An aspartate on a helix of the penicillinase repressor, with an arginine and a lysine close by, lay at the centre of the site addressed by this series of antibody Fv designs. All structures and effects on binding described here were inferred by computation, and none was observed experimentally.

Target sequence: MKPLASELFILKHLWKSGSQSIGEIHNAIKIDLGWSRSSSRKTVERMVDKGLLNVRDEHGLNIYRAQAKKIPTLAGLIQSFAADVLGLDGPLPVSNLVKSQLLSGDELAELEAVLNAADDQQKKNG

Starting design: VH: QVQLVQSGAEVKKPGASVKVSCKASGYTFTSDYMHWVRQAPGQGLEWMGYIFPGTGNAKYNEKFKGKATMTSDTSASTAYMELSSLRSDDTAVYYCARAESGMDSLDYWGQGTTVTVSS VL: DIVMTQSPSTLSASVGDRVTITCKASQSDTDILAWYQQKPGKAPKLLISDTTTLQSGVPSRFSGSGSGTEFTLTISSLQPDDFATYFCQQTDDGRWTFGQGTKLEIK

Backbone model:
Amino acid sequence: MKPLASELFILKHLWKSGSQSIGEIHNAIKIDLGWSRSSSRKTVERMVDKGLLNVRDEHGLNIYRAQAKKIPTLAGLIQSFAADVLGLDGPLPVSNLVKSQLLSGDELAELEAVLNAADDQQKKNG
Amino acid sequence: QVQLVQSGAEVKKPGASVKVSCKASGYTFTSDYMHWVRQAPGQGLEWMGYIFPGTGNAKYNEKFKGKATMTSDTSASTAYMELSSLRSDDTAVYYCARAESGMDSLDYWGQGTTVTVSS
Amino acid sequence: DIVMTQSPSTLSASVGDRVTITCKASQSDTDILAWYQQKPGKAPKLLISDTTTLQSGVPSRFSGSGSGTEFTLTISSLQPDDFATYFCQQTDDGRWTFGQGTKLEIK
């Protein structure tokens, strides 16, 4: 499932922070997204519906965690951009990413491996 | 062109069940919400609930919990709503309607399915 | 739960009139509301989303406004095709609520 831009913003926060309540999520995103608490809650509930988040009840408090995994999600976004926007039949070379606020060096290597495996499957089927 | 085509009218006796179908076309069925809305004769619109076909997750108006069951068949691009233990006051037109992910409005509606419950 | 109260319940007007339909929410912390038009025997049609956004193919004589708990649908110069029932709708906490409807009749 490809997240909307605002949903990706929430996912990036939760990949970093782990499990959080709606109040904690709202406080983390409200300035950057310009959202009311109601808008944040509505979006988080939709993300649960869409399978992007999991929710659990802890003593009457809903706690949310990212269900969408970081590397597969980012790989899918890169593949969509390469195909749909740039018209490429292969992935962008991610080894040229010198710095990332989101990805460690190990995560960049994992992402590149996922993208290369997808490209190799495309070439064998093509 | 988004299109929602519902199953035909049903006449049922009290205590029976009915299952209404809504076949979607013209968009990615698994990427958007499907809602069910009822309208009793001469009355307004009443939201019953939704399903997200991509996961099968559903949410119901509390009034219809235990009464309505919303499901989908992604291979057929079809949503279903089943009503159990029908009563005469379940007589209504039942609409399916789409909400795009991220939107708070119902932009495409099925033609409606009339369910008549009479003893 | 939000209760959406529309007024008036019935409105009689003539072609060319400016009409205003009001929708009041019992509570709301968002300025997001939709308006629908329904003709007899037909499914509702979305006119306005997000309080003010006209849907494609909807004439510019329709407009929406409002914030907080009070919202309006305005038809600036009523046409014969506009005699119908109008519903407002809002979402809160994953629940969708319609107003009771306003029937717009020819005078």

Numbering runs sequentially along each chain. Antibody residues are marked VH or VL, and unmarked residues belong to the target. In the starting design, which served as the first lead, VH loops surrounded that aspartate, Asp49, and its neighbours Arg46 and Lys50, while VL reached Ser38 and Arg41.

## Design 1: VH Tyr33Asn

VH Tyr33Asn was predicted to impair binding. The tyrosine had rested against Arg46 and Asp49, hydrogen-bonding to Asp49 and to the Arg46 backbone. Asparagine is also polar, but probably lacked the reach and surface to do the same. The variant could not be placed reliably on the target.

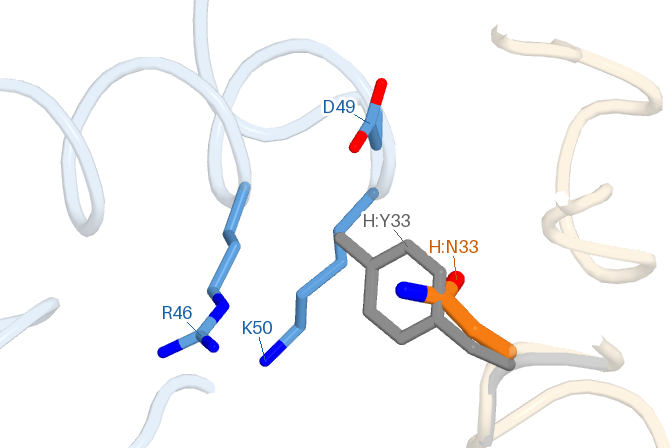
VH Tyr33Asn is overlaid on the earlier pose, with the old side chain in gray, the new one in orange, and target Arg46, Asp49 and Lys50 in blue. These views use one predicted model apiece and draw its polar contacts as dashes; the text goes by what most predictions agree on, which may be fewer bonds.

## Design 2: VH Tyr33Ala

The VH Tyr33Ala variant was predicted to bind more weakly than the current lead. Alanine removed both the ring and the hydroxyl that had engaged Arg46 and Asp49, and no dependable pose emerged. Since so small a residue is unlikely to clash, lost interactions were the probable cause.

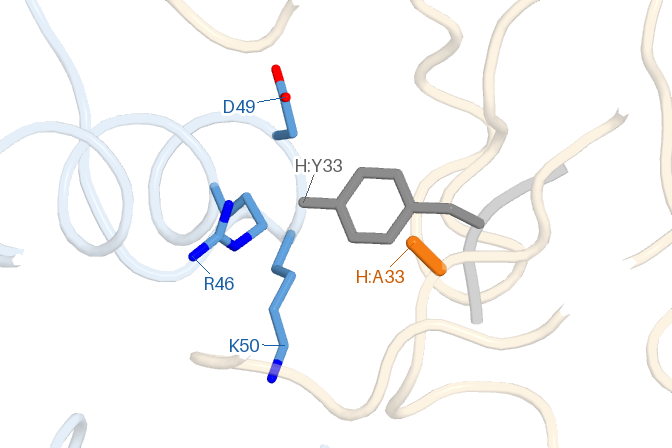
VH Tyr33Ala is shown with target Arg46, Asp49 and Lys50.

## Design 3: VH Tyr50Asn

VH Tyr50Asn was predicted to diminish binding. This second tyrosine had lain against Asp49 and hydrogen-bonded to it. The variant's position on the target was uncertain, but a short amide plausibly could not span the same distance.

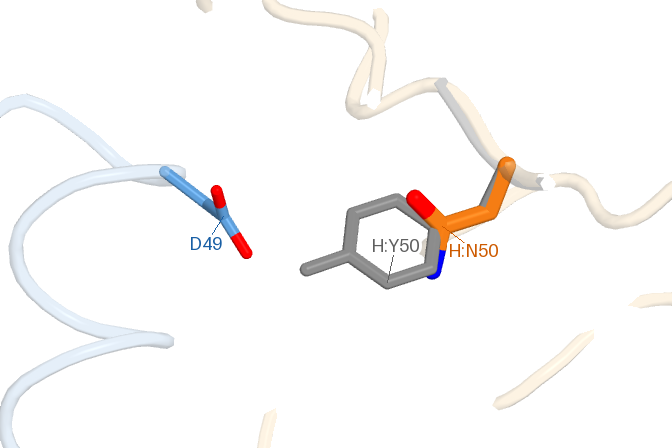
VH Tyr50Asn is superimposed on the earlier pose beside target Asp49.

## Design 4: VH Ala99Gln

VH Ala99Gln was predicted to improve binding, and this design became the current lead. Alanine had made no persistent contact with the target, whereas glutamine just reached Arg46. The longer polar side chain may have filled space beside the arginine, although so faint a contact did not fully explain the gain.

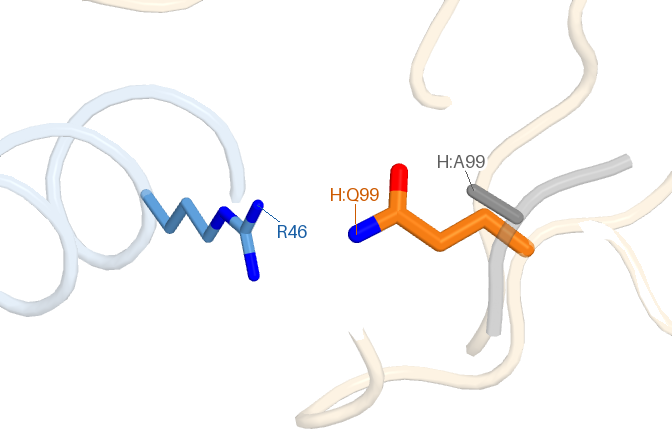
VH Ala99Gln is shown with target Arg46.

## Design 5: VL Ile32Asp

VL Ile32Asp was predicted to be advantageous and was carried forward. Both side chains only grazed Lys42, but a carboxylate may have suited the lysine's positive surroundings better than a hydrocarbon did. Elsewhere, VL Asp92 gained a hydrogen bond to Ser38, and VL Asp93 no longer sat near the similarly charged Glu45, so the benefit could have been indirect.

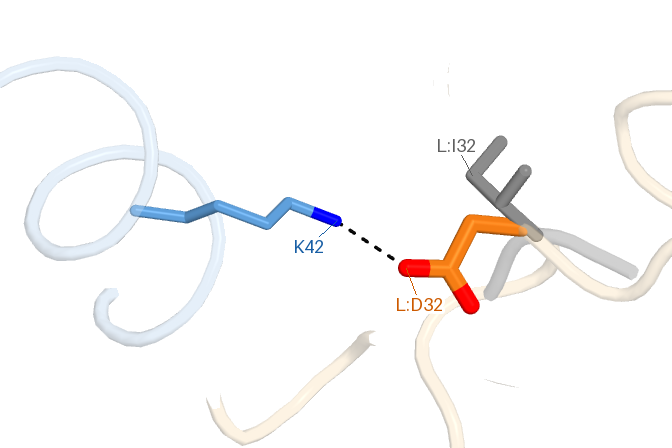
VL Ile32Asp appears beside target Lys42.

## Design 6: VH Tyr33Lys + VH Gly102Asp

VH Tyr33Lys + VH Gly102Asp was predicted to be severely damaging. The pair removed the tyrosine that had engaged Arg46 and Asp49, and added a side chain where glycine had skimmed Leu4 and Arg46. No reliable pose resulted, and the cost could not be divided between the substitutions.

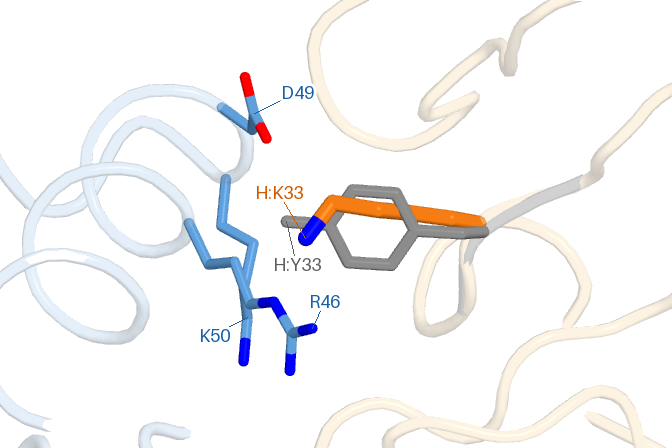
VH Tyr33Lys is overlaid on the earlier pose with target Arg46, Asp49 and Lys50.

## Design 7: VH Asn57Arg

VH Asn57Arg was predicted to destabilize the complex. Asparagine had lain against Asp49 and hydrogen-bonded to its backbone. Arginine contacted Val48 and Asp49 and formed a salt bridge with the latter, but gave up the backbone bond, while contacts with Ser38 and Lys42 also shifted. The added charge pair apparently did not compensate for losing a compact, well-placed amide.

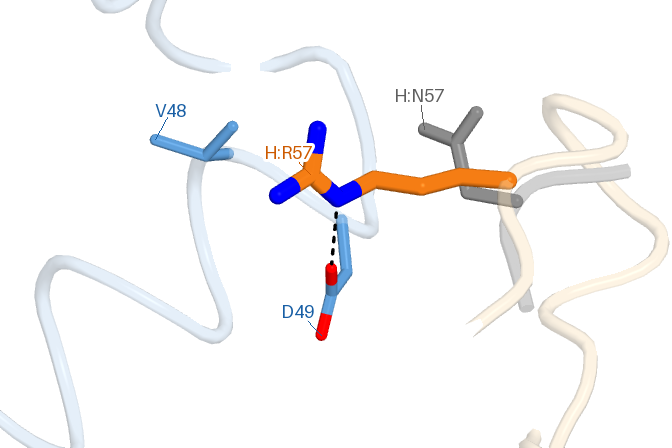
VH Asn57Arg is shown with target Val48 and Asp49.

## Design 8: VH Asn57Tyr

With VH Asn57Tyr, the antibody was predicted to bind far more weakly. The amide that had bonded to the Asp49 backbone was gone, and the new contacts could not be established. Together with the arginine result, this suggested that the position accommodated bulk poorly, especially a rigid ring.

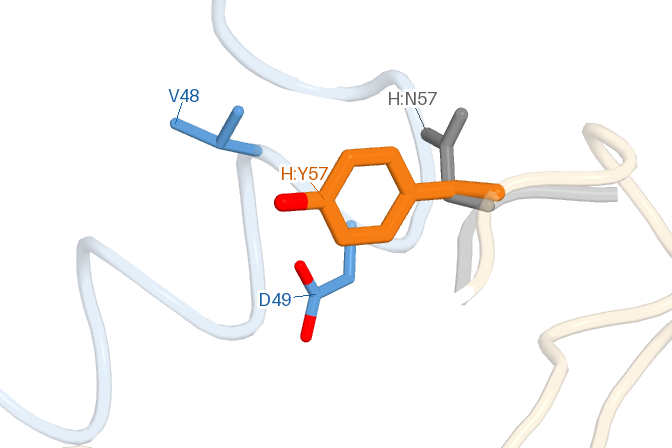
VH Asn57Tyr appears beside target Val48 and Asp49.

## Design 9: VH Ser101Asp + VL Thr30Leu

VH Ser101Asp + VL Thr30Leu was predicted to boost binding, and both substitutions entered the current lead. The serine's hydrogen bond to Lys50 became a salt bridge, and the aspartate nestled against Leu4 and Lys50, albeit near the negative Glu7. VH Lys59 gained a salt bridge with Glu45 and VL Asp31 a hydrogen bond to Ser36, while VH Tyr33 lost its hydrogen bond to Asp49. Neither residue at VL position 30 made lasting contact with the target. The aspartate was therefore the likelier contributor, but it was not tested alone.

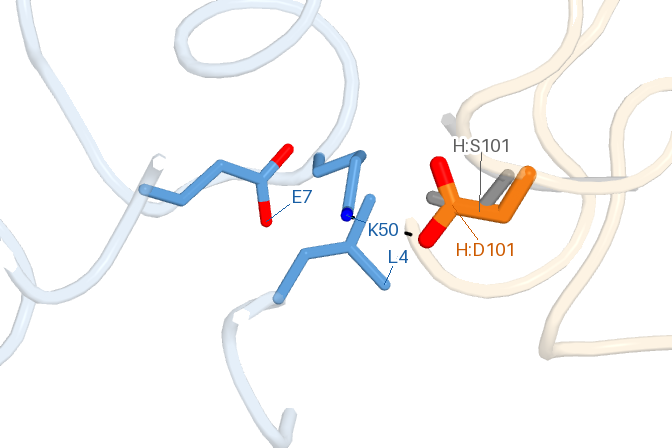
VH Ser101Asp is shown among target Leu4, Glu7 and Lys50.

## Design 10: VH Asp104Arg

VH Asp104Arg was predicted to impair binding greatly. Aspartate had formed salt bridges with both Lys42 and Arg46. Arginine still touched Lys42 but brought positive charge close to Arg46, which lost its hydrogen bond to the VH Met103 backbone. New VL interactions with Arg41 and Lys42 evidently could not offset the charge reversal.

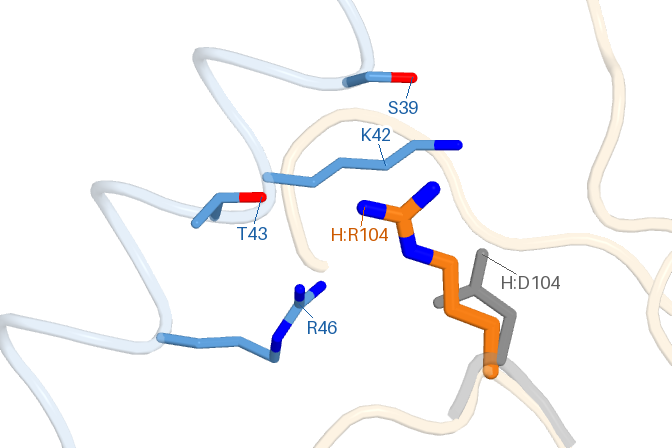
VH Asp104Arg is shown with target Ser39, Lys42, Thr43 and Arg46.

## Design 11: VH Phe52Ile

VH Phe52Ile was predicted to be damaging. Phenylalanine had pressed against Met1 and Lys50, whereas isoleucine met Leu4 in a different binding pose. The flat ring may have provided a fit that a branched side chain could not, though the altered pose made a local explanation tentative.

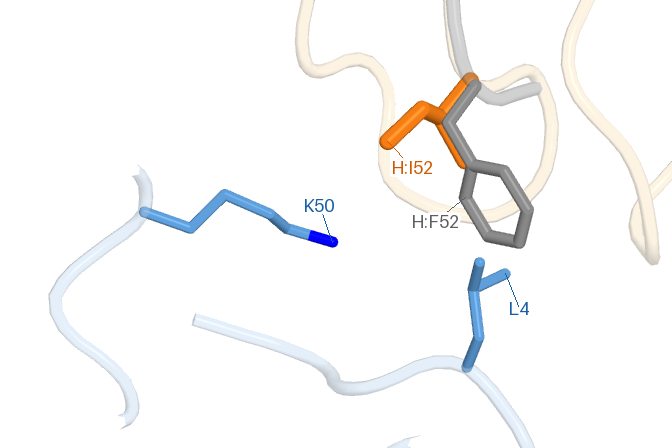
VH Phe52Ile is shown with target Leu4 and Lys50, the earlier antibody overlaid on the new pose.

## Design 12: VH Thr55Asp

VH Thr55Asp was predicted to destabilize the complex severely. Threonine had hydrogen-bonded to the Asp49 backbone and leaned on Lys50. The variant gave no trustworthy pose. Although Lys50 offered an opposite charge, aspartate lacks threonine's hydrogen-bond donor and may have been repelled by Asp49.

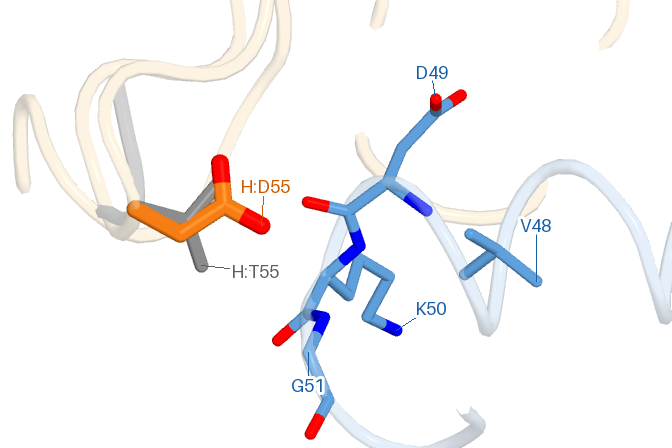
VH Thr55Asp is superimposed on the earlier pose with target Val48, Asp49, Lys50 and Gly51.

## Design 13: VH Gln99Tyr

The VH Gln99Tyr variant was predicted to bind much more weakly. Where glutamine had only brushed Arg46, tyrosine lay against it and formed a hydrogen bond. However, the VH Met103 backbone lost its own bond to Arg46, and VL Asp92 rearranged its contacts. The site seemed to have room for glutamine, while a ring disturbed the surrounding network.

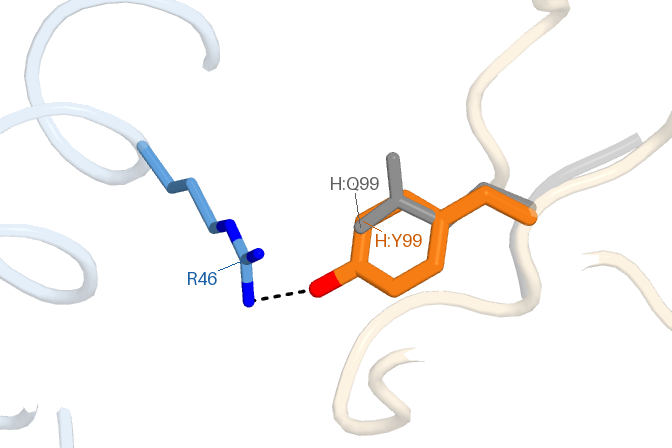
VH Gln99Tyr appears beside target Arg46.

## Design 14: VL Thr91Asp + VL Asp92Phe

VL Thr91Asp + VL Asp92Phe was predicted to be tolerated, with binding essentially unchanged, and the current lead was kept. At VL position 91, marginal contacts with Lys42 and Arg46 became salt bridges. At VL position 92, a hydrogen bond to Ser38 gave way to packing against it. A gain and a loss may have cancelled, but neither substitution was examined separately.

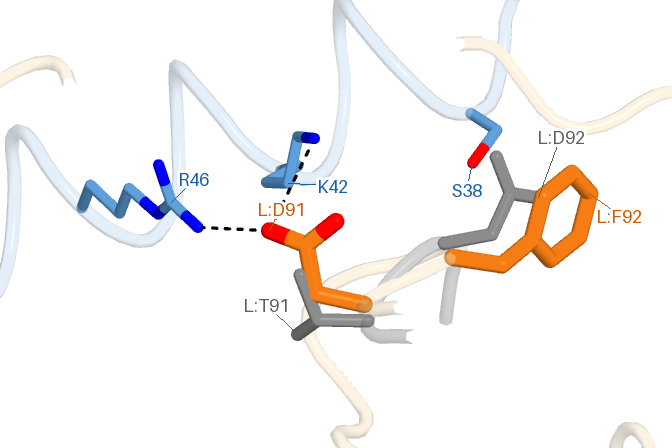
VL Thr91Asp + VL Asp92Phe is shown with target Ser38, Lys42 and Arg46.

## Design 15: VH Asp104Leu

VH Asp104Leu was predicted to diminish binding. Leucine scarcely reached Lys42 and Arg46, the aspartate's two salt-bridge partners. VL Asp31 and VL Asp92 paired with Lys42 instead, but the VH Met103 bond to Arg46 and the VH Lys59 bridge to Glu45 disappeared. The penalty was milder than with arginine, consistent with charge removal costing less than charge reversal.

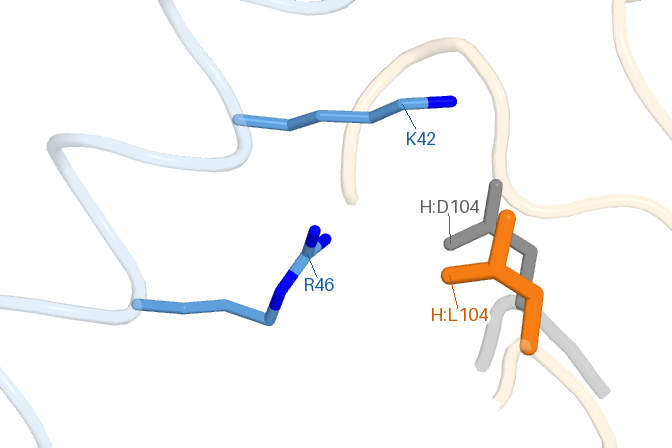
VH Asp104Leu is shown with target Lys42 and Arg46.

## The resulting design

Design 9 was the best overall and was predicted to bind far more tightly than the starting design. It carried VH Ala99Gln + VH Ser101Asp + VL Thr30Leu + VL Ile32Asp, and its interface was modelled with moderate confidence.

Final sequence: VH: QVQLVQSGAEVKKPGASVKVSCKASGYTFTSDYMHWVRQAPGQGLEWMGYIFPGTGNAKYNEKFKGKATMTSDTSASTAYMELSSLRSDDTAVYYCARQEDGMDSLDYWGQGTTVTVSS VL: DIVMTQSPSTLSASVGDRVTITCKASQSDLDDLAWYQQKPGKAPKLLISDTTTLQSGVPSRFSGSGSGTEFTLTISSLQPDDFATYFCQQTDDGRWTFGQGTKLEIK

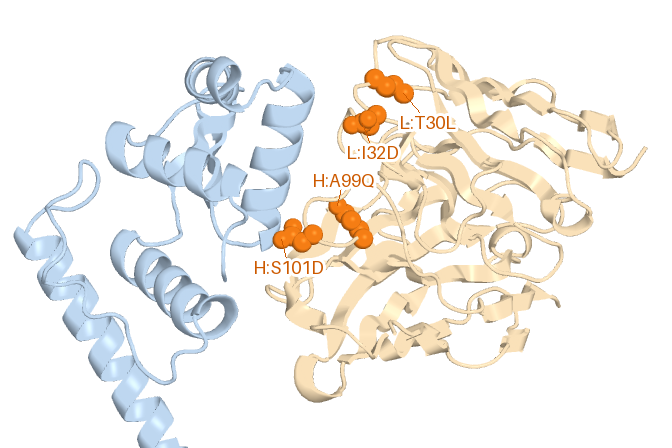
The whole final complex is shown with the target in pale blue, the antibody in pale orange, and the side chains that differ from the start as orange spheres.

The predictions favored aromatic and neutral polar side chains around Asp49: tyrosines at VH 33 and 50, phenylalanine at VH 52 against neighbouring Lys50, and compact threonine and asparagine at VH 55 and 57 to bond with the target backbone. Facing the basic residues they favored aspartate, most clearly at VH 104, which bridged Lys42 and Arg46, but also at VL 32 near Lys42 and probably at VH 101 opposite Lys50. Glutamine suited VH 99 better than alanine or tyrosine.

They argued against replacing those aromatic residues, enlarging VH 57, placing an acid at VH 55, and removing or reversing the charge at VH 104. An added salt bridge or hydrogen bond did not by itself improve predicted binding, particularly when an existing backbone hydrogen bond was lost in exchange.